The target is the archaeal UPF0215 protein AMDU4_FER2C00053G0020, or possibly one domain of it. Its binding site combines a strand running from Ser34 to Asn43, a helical face from Glu169 to Glu185, and a patch around Arg62, Phe63 and Asp66.

Target sequence: MKSGLRILGLDDGPFKRDSDTKTVLVGVLMRVNSYVEGISVRNITVDGIDSTETILSMVYGRFREDIDFIMSNGITFAGFNIMDISTINQATGIPIISITRKKPDMDSMFSALELHFSDYAERIEILKKTSVNEIGYDGKKLYINCSGISQNEAIYLIKKTTVMGNIPEPIRMAHLIATAIINGESHGKT

Starting minibinder, 64 residues: MDENKKKLRKMLKRAKNPKIVKIIKALLKSGYGVAPELAKQIDKAVDENPVEIDVFSDFDEEEE

Computed backbone of the complex, before any changes:
């Protein structure tokens, strides 16, 4: 693992399902535990299908070729706007790690999609591409989906980028900025 | 004193885009340093007031 890694952390902003049609998706590029080197903000559609293409738009470009890893807070943004991590990895060559603290309840997600979305088949197809792996470190459990990186490498990277708790700093920073943009508190722990 | 954070505070006086204002405030409170090139790109964004915010440091093309 080379020193000075650059990690793009991804998270969406808060939204009110009944009234909001859009929220933000924020990418924060960090040199591991050192500096913020980039910020990208895009609108995404609540319960839409535009998260994958939106993330690709953040990553493409001359300077984004130097992104070593992508880390995201789950794969479901803005409700059921589902990110296709394998497509992103294949299109960009960048390894991607999606992290949650709770095991996804896939049956419940399939049922909700079937009940509420006429395009549920496309959304379910993206979910079926994912493989959730439970990992443990330091007495805690995390649930990860990876593309383009081994589980051992992903565990090492999560440990190296987590300062306190069990959320990597690039994801925490993306969350703080996304919340600040939508009108919440922007600063948590340092 | 972090010269890049001083520049961000001055930019806050000129920034009109609400998203850019909130980004600058979050960076100032974050506890992390801001790369000089990122500060330059934010300054450019303050002047341009863009619809989409996309500010990234230029990177050295050389690999370790």
């Amino acid at each position: 693992m080379k020193s000075g890694l650059r990690i793009l952390g991804l998270d969406d902003g808060p939204f009110k399902r009944d009234s909001d049609t859009k929220t933000v998706l924020v990418g924060v590029l960090m040199r591991v535990n050192s500096y913020v080197e980039g910020i990208s903000v895009r609108n995404i559609t609540v319960d839409g299908i535009d998260s994958t293409e939106t993330i690709l738009s953040m990553v493409y470009g001359r300077f984004r070729e130097d992104i070593d890893f992508i880390m995201s807070n789950g794969i479901t943004f803005a409700g059921f706007n589902i990110m296709d991590i394998s497509t992103i990895n294949q299109a960009t060559g960048i390894p991607i790690i999606s992290i949650t603290r709770k095991k996804p309840d896939m049956d419940s997600m399939f049922s909700a999609l079937e009940l509420h979305f006429s395009d549920y088949a496309e959304r379910i197809e993206i979910l079926k591409k994912t493989s959730v792996n439970e990992i443990g470190y330091d007495g805690k459990k995390l649930y990860i989906n990876c593309s383009g990186i081994s589980q051992n490498e992903a565990i090492y990277l999560i440990k190296k980028t987590t300062v306190m708790g069990n959320i990597p700093e690039p994801i925490r920073m993306a969350h703080l900025i996304a919340t600040a943009i939508i009108n919440g508190e922007s600063h948590g722990k340092t | 004193m972090d010269e890049n954070k001083k520049k961000l505070r001055k930019m806050l006086k000129r920034a009109k885009n609400p998203k850019i204002v909130k980004i600058i405030k979050a960076l100032l409170k974050s506890g992390y340093g801001v790369a000089p090139e990122l500060a330059k790109q934010i300054d450019k964004a303050v002047d341009e007031n863009p619809v989409e915010i996309d500010v990234f440091s230029d990177f050295d093309e050389e690999e370790e």

All structures and effects described here are computed, and none has been confirmed by experiment. Each round makes one or two swaps in the parent, the best binder so far.

In round 1, the Tyr32Leu and Phe59Asp variant is predicted to associate with the target less readily than the parent. The binder's loop residue Tyr32 lies against target Met30 and Met173 and hydrogen-bonds to Glu169. Leucine keeps the methionine contacts but has no hydroxyl for that bond, while Asp59 gives up the phenylalanine's contact with target Asp66. Either loss could contribute.

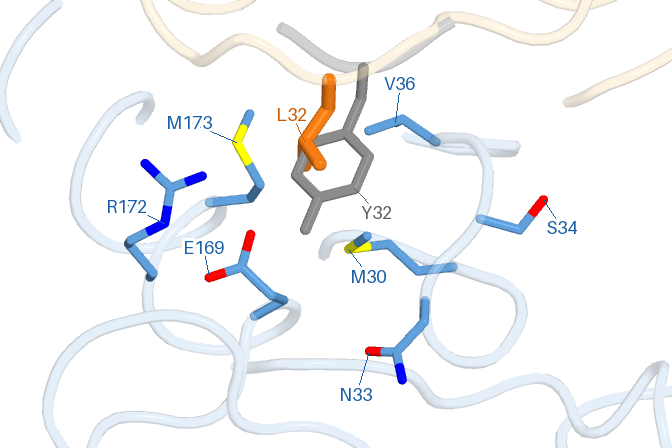
Tyr32Leu near target Met30, Glu169 and Met173, with the old side chain gray, the new one orange and target residues blue. Each close-up shows one of several predicted models, with close polar atoms joined by dashes; a bond that most other predictions lack is treated as absent in the text.

With Asp54Gln and Val55Gln in round 2, the predicted affinity stays about where it was. These binder strand positions lose a salt bridge to target Arg42 and backbone pairing with Ile39. The binder shifts, gaining contacts with target Ser34 and Tyr35 that may compensate. The parent is kept.

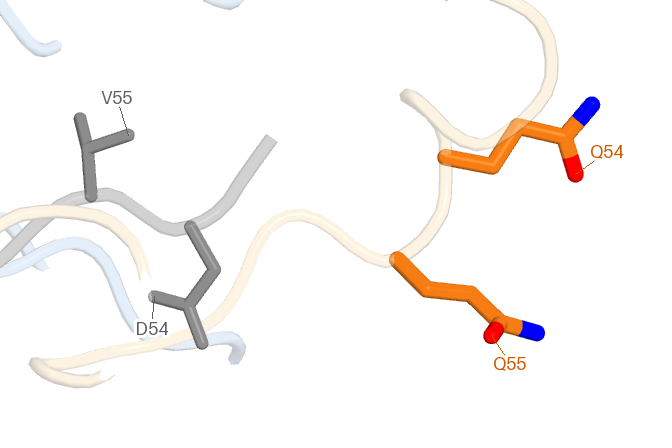
Asp54Gln and Val55Gln, with the old binder laid onto the new pose.

Where Leu38Val and Ile53Tyr are made in round 3, the modelled affinity slips. Leu38, in the binder's third helix, spans target Val36, Glu37 and Gly38, whereas the shorter valine reaches only Glu37. On the binder strand, Tyr53 loses both the side-chain contact and the backbone hydrogen bond to target Val41, and the pose moves.

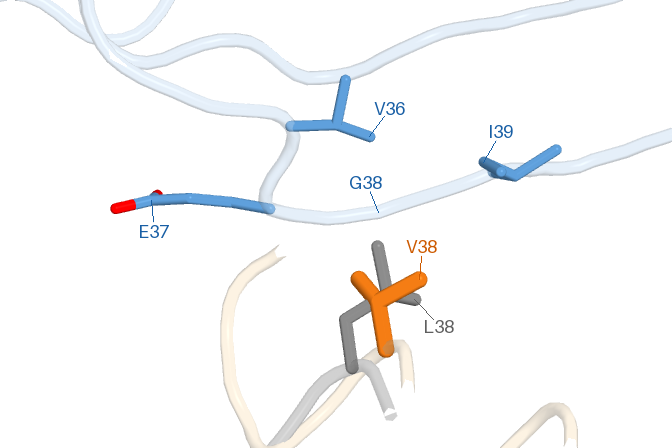
Leu38Val beside target Val36, Glu37, Gly38 and Ile39.

The interaction made by the Ser57Ala and Phe59Asp variant in round 4 roughly keeps the parent's predicted strength. In the binder's tail, Ala57 lacks the serine's hydroxyl bond to target Glu37 but retains the backbone pairing, and Asp59 makes no steady contact. The hydroxyl and the ring both appear dispensable here. Neither swap is adopted from this round.

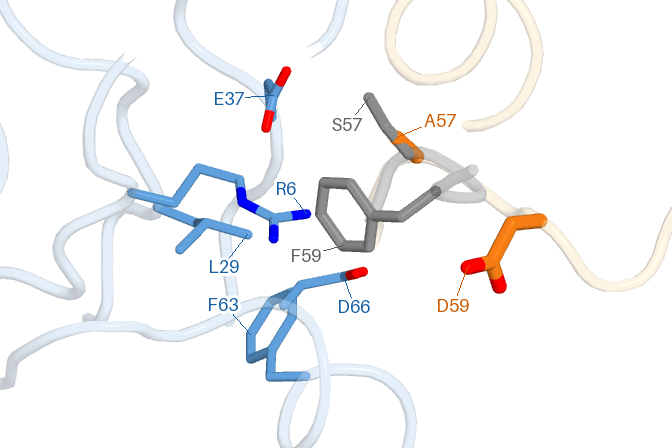
Ser57Ala and Phe59Asp with target Arg6, Leu29, Glu37, Phe63 and Asp66.

In round 5's Lys22Glu and Ser57Ala variant, the bond with the target is predicted to be stronger than in the parent. Glu22, in the binder's second helix, keeps the lysine's contacts with target Ala180 and Ile181 and adds Gly184, while Ala57 still pairs with Glu37. No salt bridge appears, so a closer fit is a possible reason, though neither swap is tested alone. This variant becomes the parent.

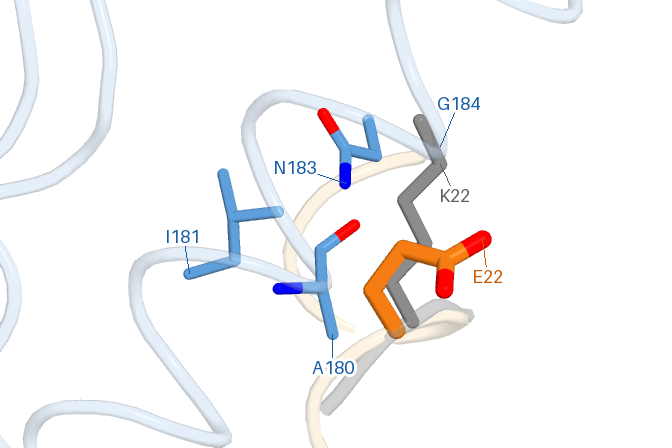
Lys22Glu beside target Ala180, Ile181, Asn183 and Gly184.

The Leu38Phe and Glu61Arg variant of round 6 is expected to associate about as readily as the parent. The larger Phe38 extends to target Ile39, and Arg61 in the tail touches target Glu65. However, binder Val55 loses its side-chain contact with Ile39, so gains and losses may cancel. The parent stands.

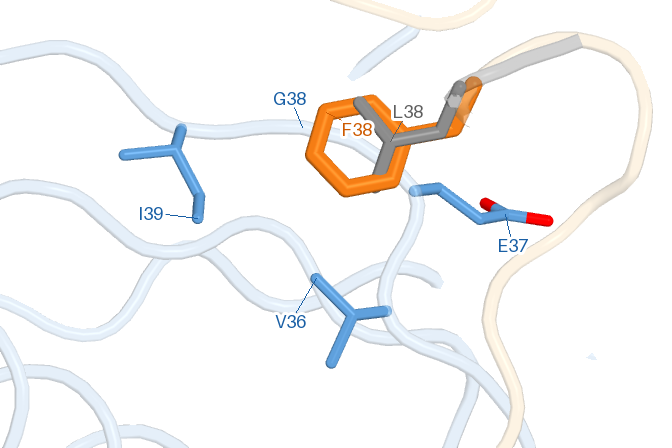
Leu38Phe against target Val36, Glu37, Gly38 and Ile39.

With Ala26Gly and Phe56Ala in round 7, the computed affinity falls. Ala26, in the second helix, rests on target Ile177, whereas glycine only grazes Leu176 and generally destabilizes helices. On the binder strand, Ala56 still meets target Phe63 but no longer Arg62. Both swaps remove nonpolar surface, which probably loosens the fit.

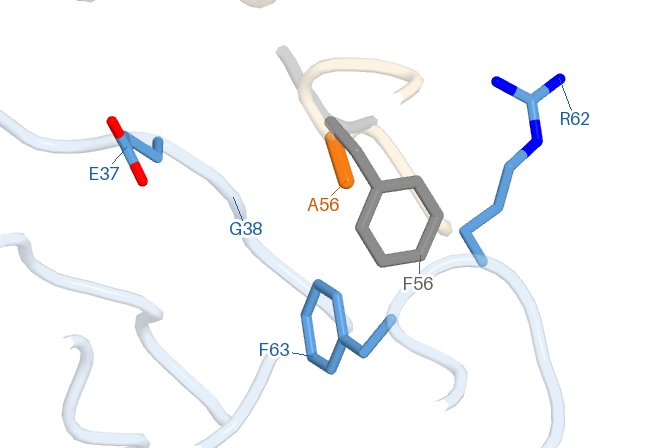
Phe56Ala near target Glu37, Gly38, Arg62 and Phe63.

Where Ile53Val is made alone in round 8, the predicted affinity drops. Valine is only one carbon smaller, yet the binder loses its side-chain contact and backbone hydrogen bond with target Val41. Since tyrosine also loses them, this position seems to need isoleucine's particular size and shape.

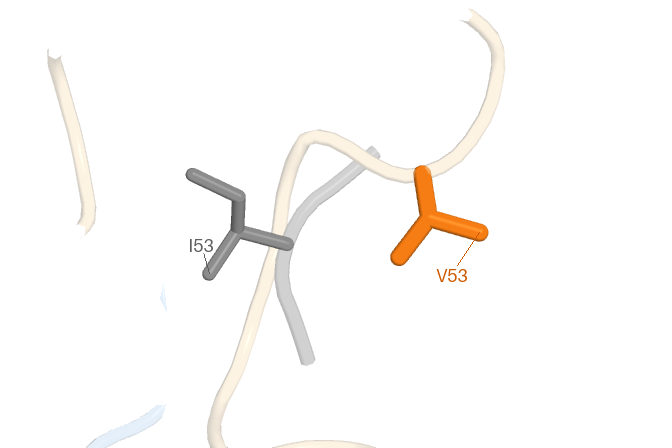
Ile53Val, with the old binder laid onto the new pose.

The interaction made by the Lys19Leu variant in round 9 loses predicted strength against the parent. Lys19, in the second helix, lies along target Ile181 and reaches Glu185. Leucine keeps only Ile181, suggesting that a long, positive side chain is better suited to this acidic neighbor.

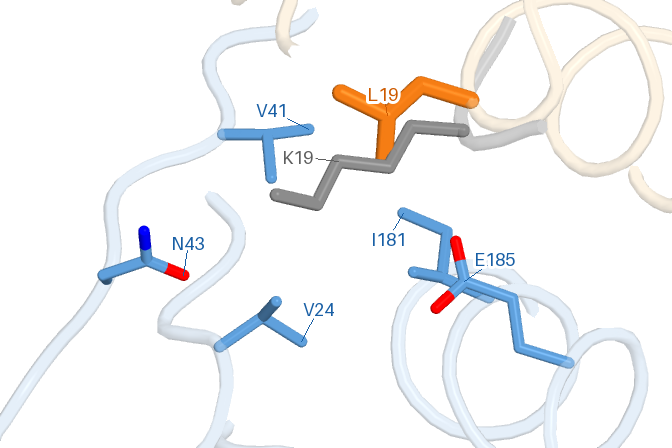
Lys19Leu among target Val24, Val41, Asn43, Ile181 and Glu185.

In round 10's Ala35Pro and Phe59Asp variant, the modelled bond is about as strong as in the parent. Pro35, in the binder loop, stays against target Tyr35 but loses the backbone hydrogen bond to Val36, as proline has no amide hydrogen. Asp59 abandons contacts with target Arg6, Leu29, Glu37 and Asp66. The contacts do not explain why these losses cost so little, and the parent is retained.

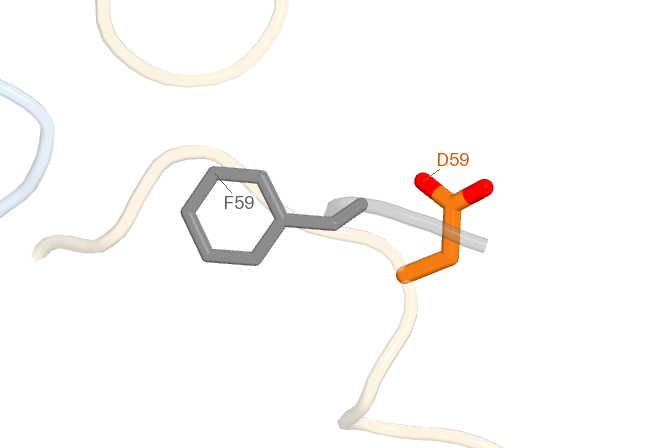
Phe59Asp, with the old binder laid onto the new pose.

The Glu52Val and Phe56Arg variant of round 11 is predicted to associate about as readily as the parent. Val52, just before the binder strand, touches target Arg42 without the former salt bridge. Arg56 keeps contact with target Phe63, hydrogen-bonds to its backbone and forms a salt bridge with Asp66. One charge pair may replace the other, and the parent is unchanged.

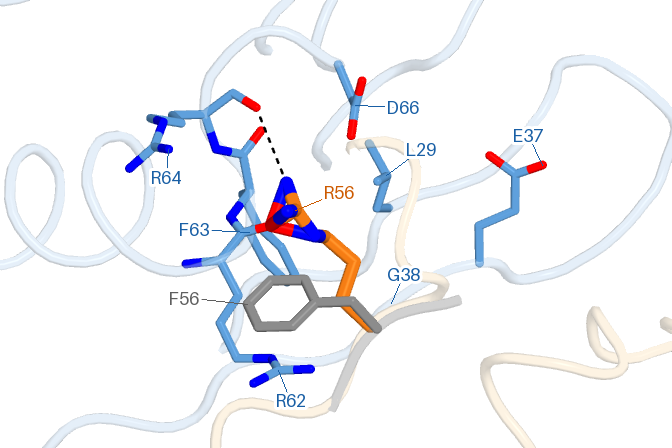
Phe56Arg near target Gly38, Arg62, Phe63 and Asp66.

With Asp54Tyr in round 12, the expected affinity falls. Asp54 hydrogen-bonds to target Ser40 and pairs with Arg42. Tyrosine meets Val41 and Asn43 instead, and its binder neighbors Ile53 and Val55 lose their backbone bonds. The ring may disturb the strand pairing, although similar losses are tolerated in round 2, so the explanation is incomplete.

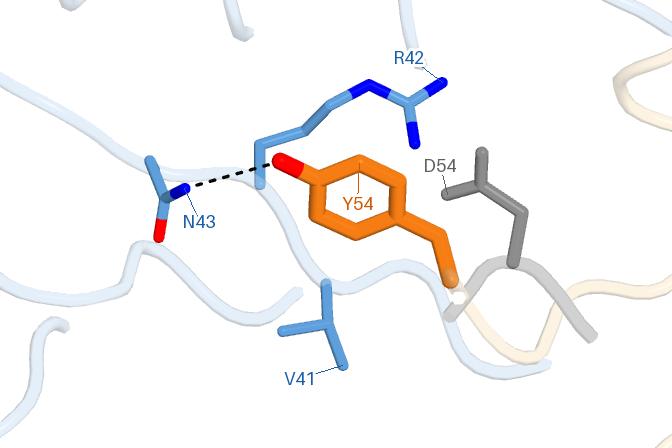
Asp54Tyr beside target Val41, Arg42 and Asn43, with the old binder laid onto the new pose.

Where Ala26Val and Gly33Lys are made in round 13, the predicted affinity climbs. Val26 covers target Leu176 as well as Ile177. In the loop, Lys33 keeps the backbone bond to target Val36 and adds contact with Tyr35, whose ring suits a long aliphatic chain. Either addition could be responsible, and both swaps pass into the new parent.

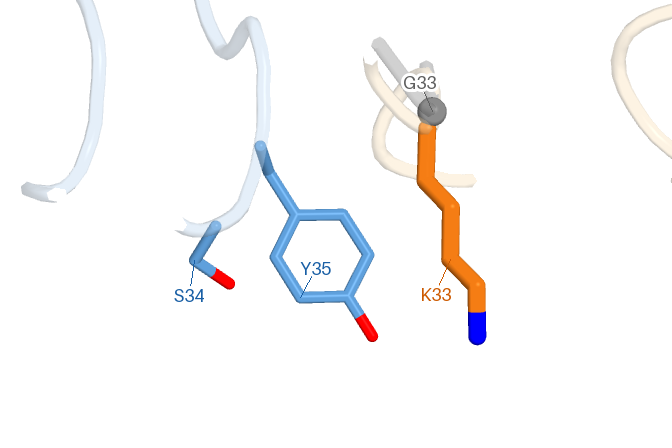
Gly33Lys beside target Ser34 and Tyr35.

The interaction made by the Ala35Pro variant in round 14 gains predicted strength over the parent. Proline trades contact with target Glu37 for Tyr35, and both it and binder Lys33 lose backbone bonds to Val36. Binder Tyr32 now touches target Ser34, and Lys19 reaches Val41. Proline may stiffen the loop in a useful shape, a benefit not seen in round 10, where Phe59Asp accompanies it and the parent differs. The swap is carried forward.

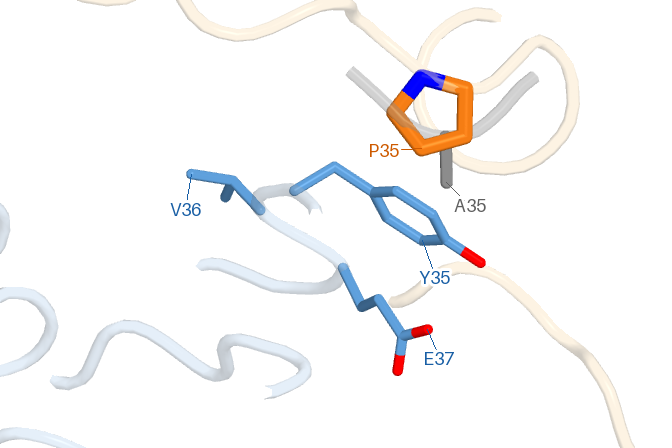
Ala35Pro beside target Tyr35, Val36 and Glu37.

In round 15's Lys19Ile and Val21Lys variant, the computed bond is weaker than in the parent. Ile19 keeps the nonpolar contacts with target Val41 and Ile181 but loses the salt bridge that lysine now makes with Glu185. Position 21, in the same binder helix, has no steady target contact either way, making position 19 the likelier cause.

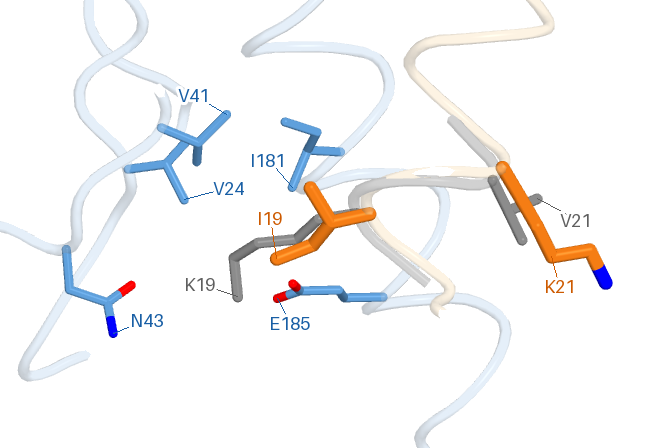
Lys19Ile and Val21Lys, with target Val24, Val41, Ile181 and Glu185.

The Leu27Ala and Leu38Tyr variant of round 16 is predicted to associate far less readily than the parent, and its placement on the target becomes uncertain. In the parent, the two helical leucines flank target Val36, with Leu27 also touching Ile39 and Leu38 touching Glu37. Alanine could leave a cavity and tyrosine could introduce an unsatisfied hydroxyl, but the effects cannot be separated.

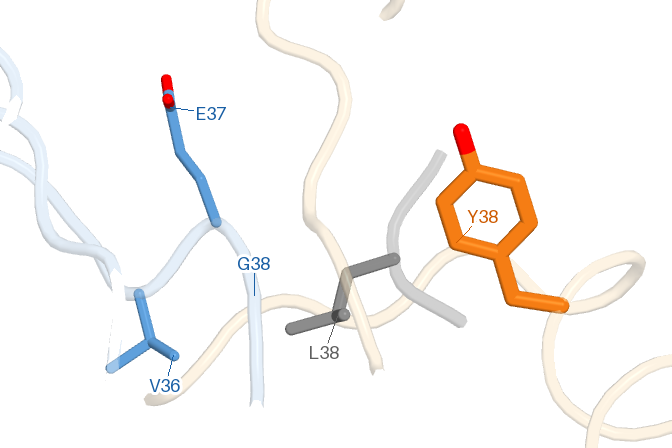
Leu38Tyr near target Val36, Glu37 and Gly38, with the variant laid onto the earlier design's pose.

With Lys19Arg and Glu22Ala in round 17, the predicted affinity is essentially unchanged. Arg19 preserves the salt bridge to target Glu185 and adds a hydrogen bond to Asn43. Ala22 keeps target Ala180 and Ile181 but loses Gly184. Arginine appears to be a workable substitute for lysine, though the parent stays.

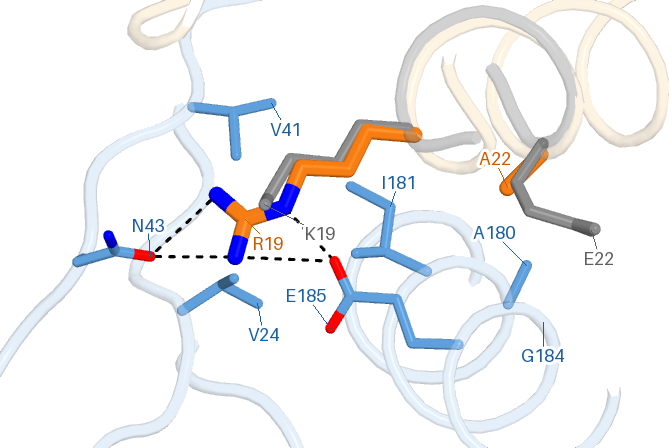
Lys19Arg and Glu22Ala with target Asn43, Ala180, Ile181, Gly184 and Glu185.

Where Lys19Ile is made alone in round 18, the modelled affinity slips. Isoleucine again touches target Val41 and Ile181 but not Glu185. This swap therefore weakens the design without Val21Lys and, together with the leucine and arginine variants, points to the value of positive charge here.

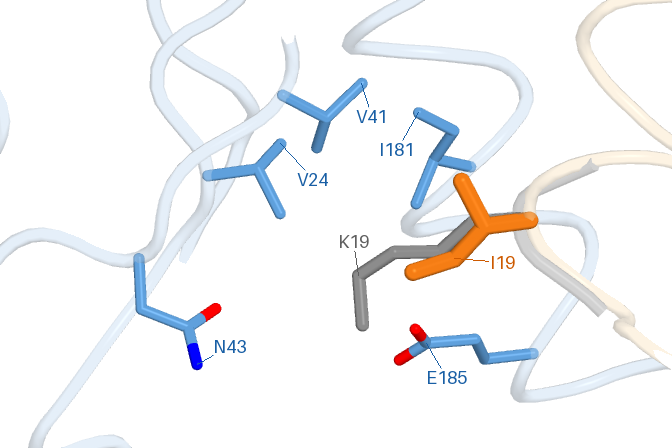
Lys19Ile among target Val24, Val41, Asn43, Ile181 and Glu185.

The best design is the round 14 variant, which carries Lys22Glu, Ala26Val, Gly33Lys, Ala35Pro and Ser57Ala. It has a confidently modelled interface and is predicted to bind far better than the starting binder.

Final sequence: MDENKKKLRKMLKRAKNPKIVEIIKVLLKSGYKVPPELAKQIDKAVDENPVEIDVFADFDEEEE

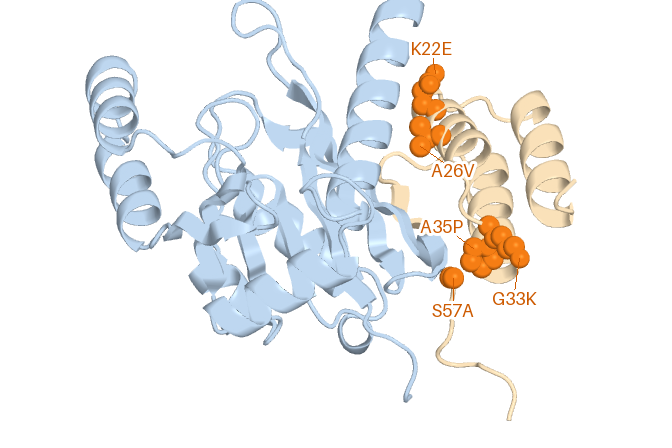
The whole final complex, with the target pale blue, the binder pale orange and side chains that differ from the start as orange spheres.

The predictions favor a binder that pairs its backbone with the target strand from Glu37 to Val41 and lays a helix across Leu176, Ile177 and Ile181. On the binder strand, they favor isoleucine at 53 against target Val41, aspartate over tyrosine at 54 beside Arg42, and a large side chain at 56 near Phe63. In the helices, position 19 does best with a long, positive side chain that reaches target Glu185. The best design also has Glu22 near target Gly184, Val26 on the nonpolar helical face, and leucines at 27 and 38 around Val36, although these are only varied in pairs. In the loop, the predictions favor Pro35 against target Tyr35, alongside Lys33 and a Tyr32 that can hydrogen-bond to Glu169. The tail appears more tolerant.

The predictions disfavor leucine or isoleucine at 19, valine at 53 and tyrosine at 54. They also argue against shrinking positions 26 and 56 together, and most strongly against combining alanine at 27 with tyrosine at 38.